Designing a minibinder against the competence regulator ComK

How does a small protein grip a surface that is partly oily and partly charged? The site on our target, the control of competence regulator ComK (YlbF/YmcA-like) from Bacillota, mixes hydrophobic and polar side chains across helices and loops. A binder must cover the former without stranding the latter away from water. Every structure and outcome here is computed, and none is measured at the bench.

The target: MGLFSKKKKEKIDFDAVFKEQYKSINQLMMQANDELDFVIKESLLKVVVEKYDELLMLIDQGAQFDKAHFQSLKESAVHQLESVHQINQDC

The starting binder, 94 residues long: DEEEEEDEEERKRRIKKRIIRALKIIIKKLRKESDNKEKKELLDIIEEALEEADDAKDFRKVEALVEKLKEIDSSDLDIDFLLNIVRLLIRVLQ

Modelled complex:
Amino acid sequence: MGLFSKKKKEKIDFDAVFKEQYKSINQLMMQANDELDFVIKESLLKVVVEKYDELLMLIDQGAQFDKAHFQSLKESAVHQLESVHQINQDC
Amino acid sequence: DEEEEEDEEERKRRIKKRIIRALKIIIKKLRKESDNKEKKELLDIIEEALEEADDAKDFRKVEALVEKLKEIDSSDLDIDFLLNIVRLLIRVLQ
């Protein structure tokens, strides 16, 4: 019975998924940059960093993008998160 | 309504105060981490301008000083962050 179950073979367009994820990251960064509440800004930047981790996994899965470039972009977002975190600790 | 206008001015004052505090934290970090005398002197000028700043025009002067700081060290991510936060304050106060 299990052998006749034919999965529809979906071709995952990892480049398209990557581009959509990167668009989502950029929208969140724009939202974070405009956020006046530093606690909310920190939460937004945490999500950005998480989404960069997912973005880098898409490269590992087959998205044809320069991993080192996007790792550098992630590191910039992490630095910004650390700066906001420090501001919130010194409240 | 007069009461609603006072509430909005009080909100802007609280936001201004919080952002100025954040700017001082960033300036202190940049000053502590820098070995460059020219950069440290400019940071002192920026902090002094920030202490005297009141309206959007004053903070545009602060923005110009931070842009000079970026010219000295164009790769410093804390300077980029400082510039973003100053610009955010200007938009609140406009």
């Amino acid at each position: 019975m299990g052998l006749f179950s034919k999965k529809k073979k979906e071709k995952i367009d990892f480049d398209a998924v990557f581009k959509e994820q990167y668009k989502s990251i950029n929208q969140l960064m724009m939202q974070a940059n405009d956020e006046l509440d530093f606690v909310i800004k920190e939460s937004l930047l945490k999500v950005v960093v998480e989404k960069y981790d997912e973005l880098l996994m898409l490269i590992d899965q087959g998205a044809q993008f320069d991993k080192a470039h996007f790792q550098s972009l992630k590191e910039s977002a992490v630095h910004q998160l650390e700066s906001v975190h420090q501001i919130n600790q010194d409240c | 309504d007069e009461e609603e206008e006072e509430d909005e001015e009080e909100r802007k004052r609280r936001i201004k105060k919080r952002i100025i505090r954040a700017l001082k934290i960033i300036i202190k970090k940049l000053r502590k981490e820098s070995d460059n005398k020219e950069k440290k002197e400019l940071l002192d000028i920026i902090e002094e301008a920030l202490e005297e700043a009141d309206d959007a025009k004053d903070f545009r002067k602060v923005e110009a000083l931070v842009e000079k700081l970026k010219e000295i060290d164009s790769s410093d991510l804390d300077i980029d962050f400082l510039l973003n936060i100053v610009r955010l304050l200007i938009r609140v106060l406009q």

The binder meets the target through helices 1 and 4. Mutations are always in the binder, and each candidate is compared with the baseline, the best design so far.

Suppose we introduce N84→Y and L88→H in helix 4, where N84 grazes target N33 and K41, and L88 rests on target D34 and L36. What happens to binding?

Result: Predicted binding decreases sharply, and no reliable pose emerges. Tyrosine may be too bulky, or histidine too polar beside a leucine, but we cannot separate the two.

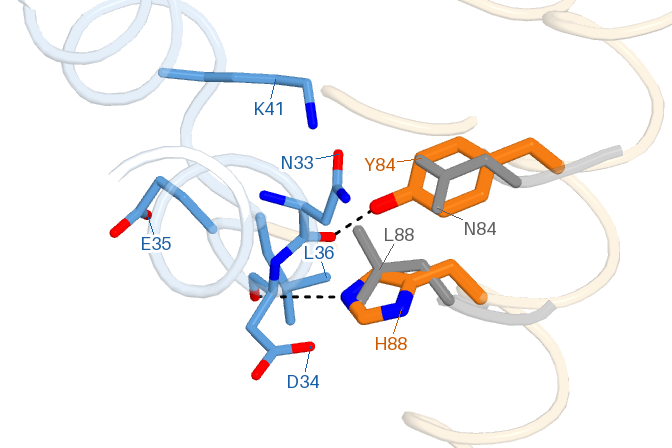
L88→H and N84→Y near target N33, D34, L36 and K41, with old side chains gray, new ones orange and the target's residues blue. Each close-up shows one of several predicted models, with close polar atoms joined by dashes; the text follows the consensus of the predictions, so the two can differ.

I25, in helix 1, lies against target I87, and F81, in helix 4, covers target Q80, S83, V84 and I87. What do I25→V and F81→E do to the interaction?

Result: They loosen the modelled interaction. V25 still reaches I87, while E81 forms a salt bridge with target K41 and a hydrogen bond to Q80. These polar gains may not repay the lost hydrophobic cover, though the shorter valine could also contribute.

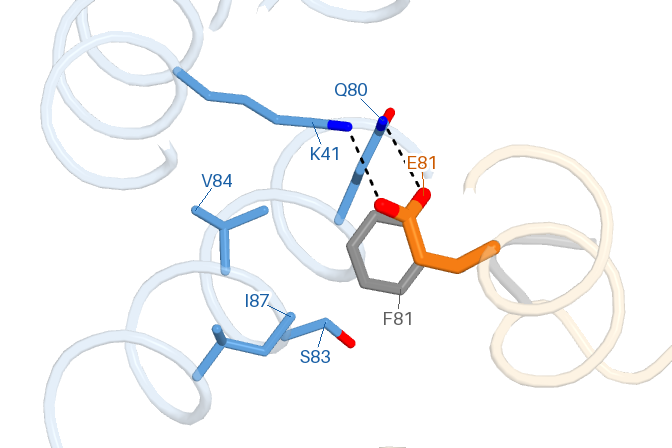
F81→E with target K41, Q80, S83, V84 and I87.

K29, in helix 1, brushes target H79, S83 and Q86, and N84 lightly meets target N33 and K41. What outcome should we expect from K29→E with N84→S?

Result: Binding is likely much impaired. Neither new residue holds a steady contact. Losing such light contacts hardly explains so large a drop, although the charge reversal may matter.

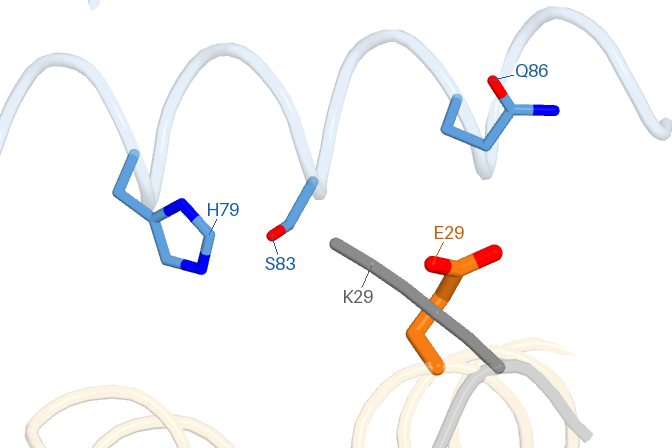
K29→E with target H79, S83 and Q86.

I19, in helix 1, just reaches target L36 and F38, while R91, in helix 4, forms a salt bridge with target D34. Does a candidate with I19→V and R91→A keep, gain or lose binding?

Result: It is likely to keep it. The salt bridge disappears, while V19 and binder I85 settle against L36. Either the bridge is worth little or the new packing compensates.

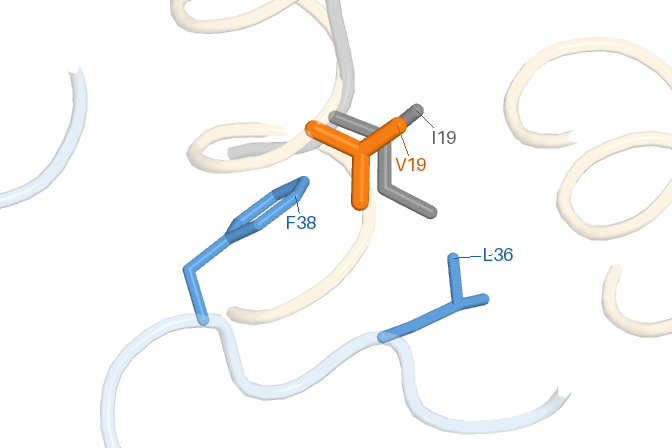
I19→V with target L36 and F38.

D78, in helix 4, hydrogen bonds to target H79 and S83 and leans on H79. If we make D78→P, what happens to binding?

Result: Predicted binding decreases. P78 makes no lasting contact. Proline's side chain cannot form hydrogen bonds, which probably explains the loss, and its ring may also strain the backbone.

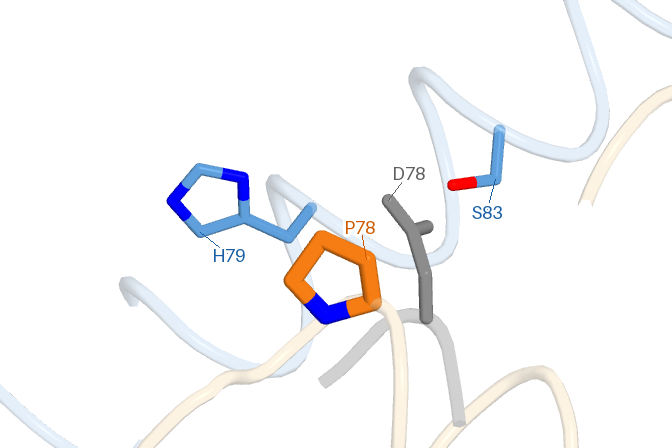
D78→P with target H79 and S83.

A22, in helix 1, sits against target F38 and I87, and D78 has its bonds to target H79 and S83. What do A22→M and D78→Q do to the interaction?

Result: They greatly loosen it in the prediction, leaving no trustworthy pose. Methionine may overfill the space that alanine occupies, and the longer, neutral glutamine may miss aspartate's partners.

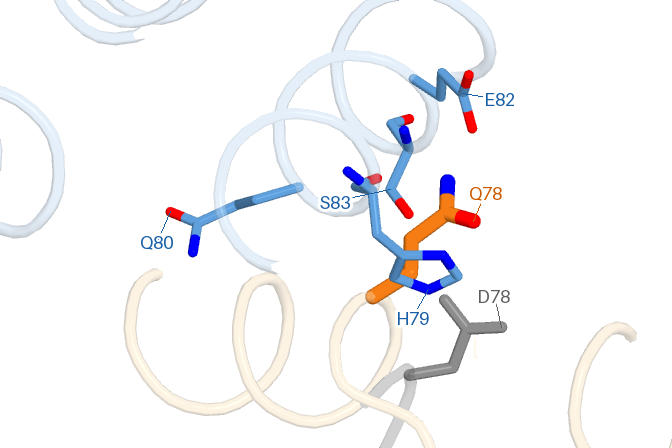
D78→Q near target H79, Q80 and S83, with the variant laid onto the earlier design's pose.

In helix 4, I85 contacts target F38, and L88 contacts target D34 and L36. What should we expect from I85→T with L88→N?

Result: Binding is likely much impaired. T85 still meets F38 and hydrogen bonds to target K41, but N88 only skims L36. The binder shifts, pulling its I15 off L36 and its A22 off F38. Polar side chains seem a poor match for this hydrophobic patch.

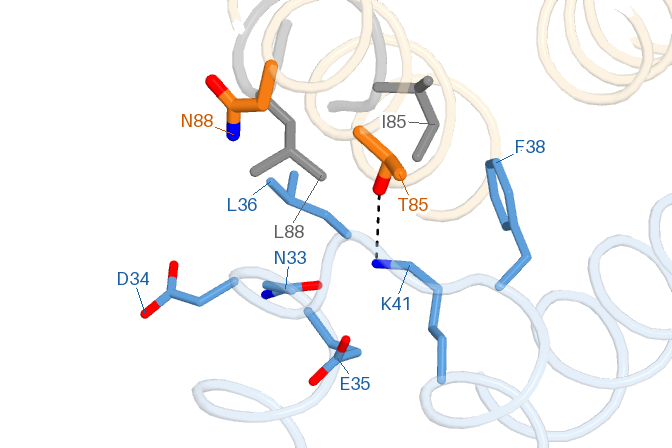
I85→T and L88→N with target D34, L36, F38 and K41.

I15 in helix 1 and V92 in helix 4 both press on target L36. With I15→L and V92→S, does the binder keep, gain or lose binding?

Result: It is likely to lose binding. L15 leaves the target, and S92 scarcely reaches L36. The pose shifts, and although binder R18 finds target F38, I87 and N88, other packing is lost. Uncovering L36 is a plausible cause.

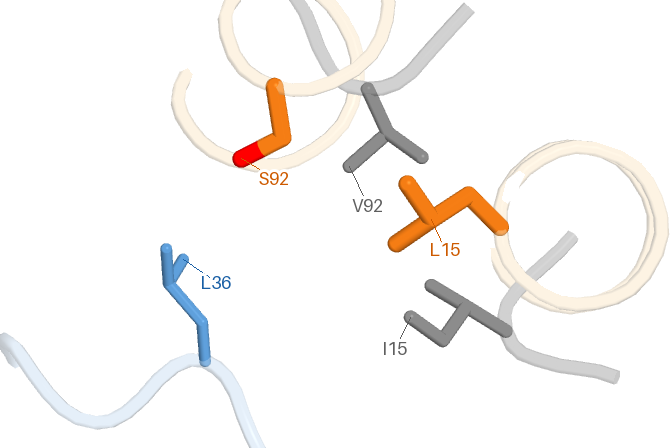
V92→S and I15→L around target L36, with the old binder laid onto the new pose.

R21, in helix 1, hydrogen bonds to the backbone of target D90 and lies against target C91. What happens to binding with R21→F?

Result: Predicted binding decreases sharply, with no dependable pose. This acidic end of the site may prefer a flexible, positive side chain to a rigid ring.

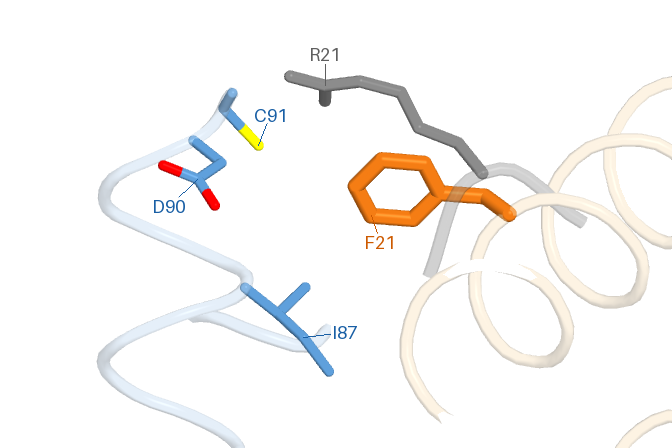
R21→F near target I87, D90 and C91, with the variant laid onto the earlier design's pose.

L88 rests on target D34 and L36, and R91 pairs with D34. What do L88→F and R91→Q do to the interaction?

Result: The modelled interaction loosens greatly, and the binder cannot be placed with confidence. Since R91 was lost earlier without evident harm, suspicion falls on crowding by F88, though that mutation is not tested alone.

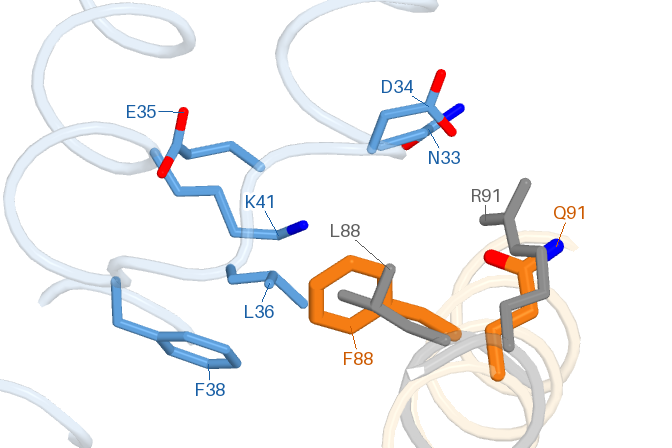
L88→F and R91→Q near target D34, L36, F38 and K41.

F81 spreads over target Q80, S83, V84 and I87. What outcome should we expect from F81→L?

Result: Binding is likely improved, and this candidate becomes the baseline. L81 touches the same residues more lightly, so the contacts alone do not explain the gain. Perhaps leucine eases the fit while staying hydrophobic, as glutamate does not.

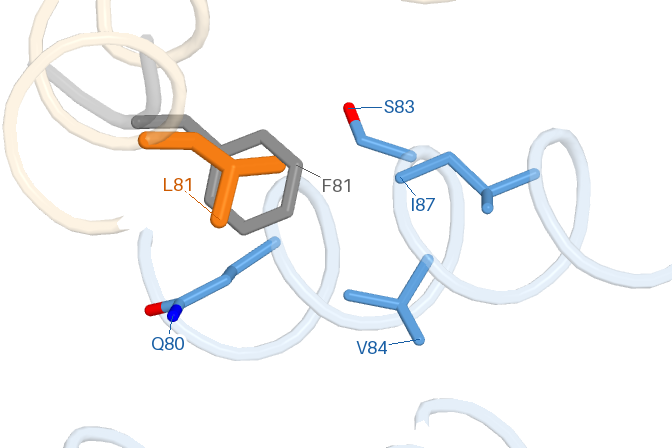
F81→L with target Q80, S83, V84 and I87.

R18, in helix 1, grazes target F38, and L77, in helix 4, lies on target S76 and H79. Do R18→F and L77→P make the binder keep, gain or lose binding?

Result: It is likely to gain binding, and both mutations join the baseline. F18 nestles against target F38, I87 and C91. P77 keeps leucine's contacts and adds a backbone hydrogen bond to target Q80, while binder L81 settles onto Q80 and V84. The ring may fill a hydrophobic gap and proline may steady the start of its helix, but neither can claim the credit alone.

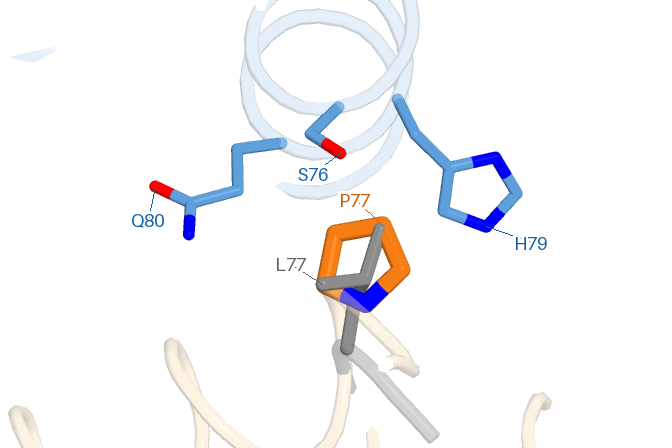
L77→P with target S76, H79 and Q80.

F18 now sits against target F38, I87 and C91, while binder E33, in helix 1, has no regular partner on the target. What happens to binding with F18→L and E33→Q?

Result: Predicted binding decreases sharply, and no convincing pose remains. Because E33 makes no steady contact, the likelier cause is that leucine fills less space than the ring, though both changed together.

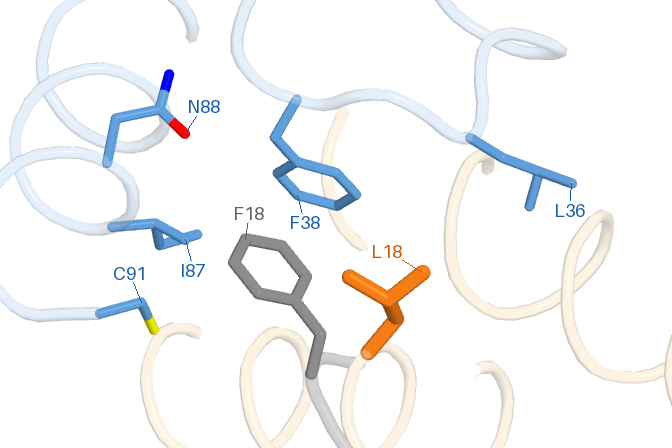
F18→L near target F38, I87 and C91, with the variant laid onto the earlier design's pose.

R91 still forms its salt bridge with target D34. What does R91→K do to the interaction?

Result: Nothing notable; the modelled interaction holds, and the baseline stands. K91 makes no steady contact, so the bridge appears dispensable, perhaps because water competes for both charges.

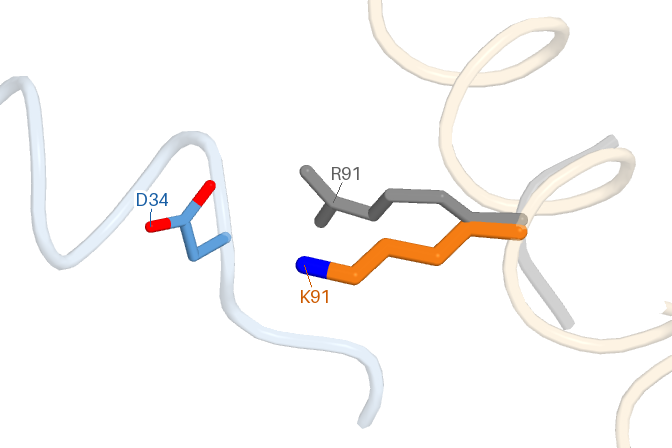
R91→K with target D34.

In this baseline, R21 lies against target C91, and K29 hydrogen bonds to target S83. What should we expect from R21→K with K29→N?

Result: Binding is likely comparable, and neither mutation is kept. K21 preserves the positive charge and the C91 contact, while N29 hydrogen bonds to target Q86 instead. Each seems an adequate substitute.

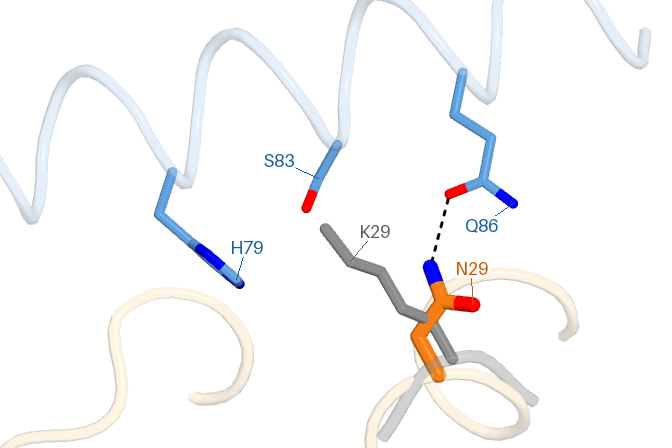
K29→N with target H79, S83 and Q86.

I19 only brushes target L36, and A49, in helix 2, has no steady target contact. With I19→F and A49→V, does the binder keep, gain or lose binding?

Result: It is likely to gain binding, and both mutations enter the baseline. F19 reaches across target L36 and F38, while V49 stays off the interface. Fuller cover of that patch is the natural explanation, though valine could help within the binder's fold.

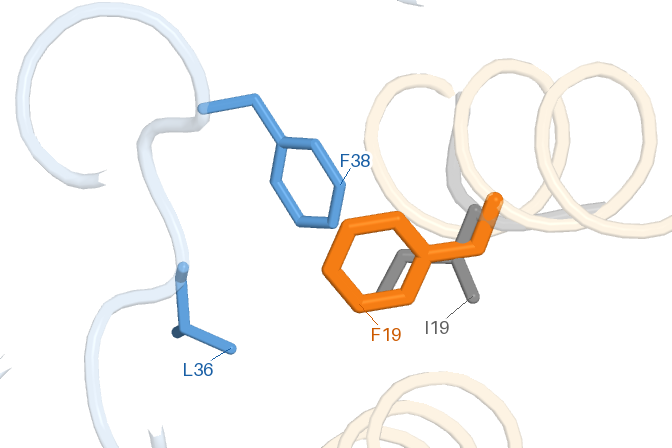
I19→F with target L36 and F38.

That candidate is the best overall, carrying R18→F, I19→F, A49→V, L77→P and F81→L. Its interface is modelled with confidence, and its predicted binding is far better than that of the starting design.

The final binder: DEEEEEDEEERKRRIKKFFIRALKIIIKKLRKESDNKEKKELLDIIEEVLEEADDAKDFRKVEALVEKLKEIDSSDPDIDLLLNIVRLLIRVLQ

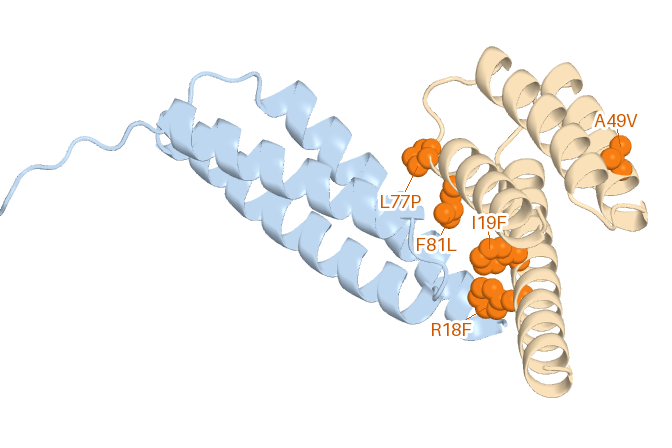
The whole final complex, with the target pale blue, the binder pale orange and side chains that differ from the start as orange spheres.

So what does this target want? The predictions favor close hydrophobic cover of target L36, F38, V84 and I87. On binder helix 1, that means aromatic rings at 18 and 19, supported by a small A22 and by I25 and I26. On helix 4, it means leucine at 81 and the aliphatic I85, L88 and V92, with proline suiting 77.

Around that core, they favor D78 bonding to target H79 and S83, N84 bonding to target N33 and K41, a flexible positive residue at 21, and lysine or asparagine at 29. Position 91 is forgiving. They disfavor a ring at 21 and proline at 78. On the less certain evidence of paired mutations, they also argue against extra bulk at 22, 84 or 88, a negative charge at 29, and polar side chains in the hydrophobic core, even when those make new hydrogen bonds.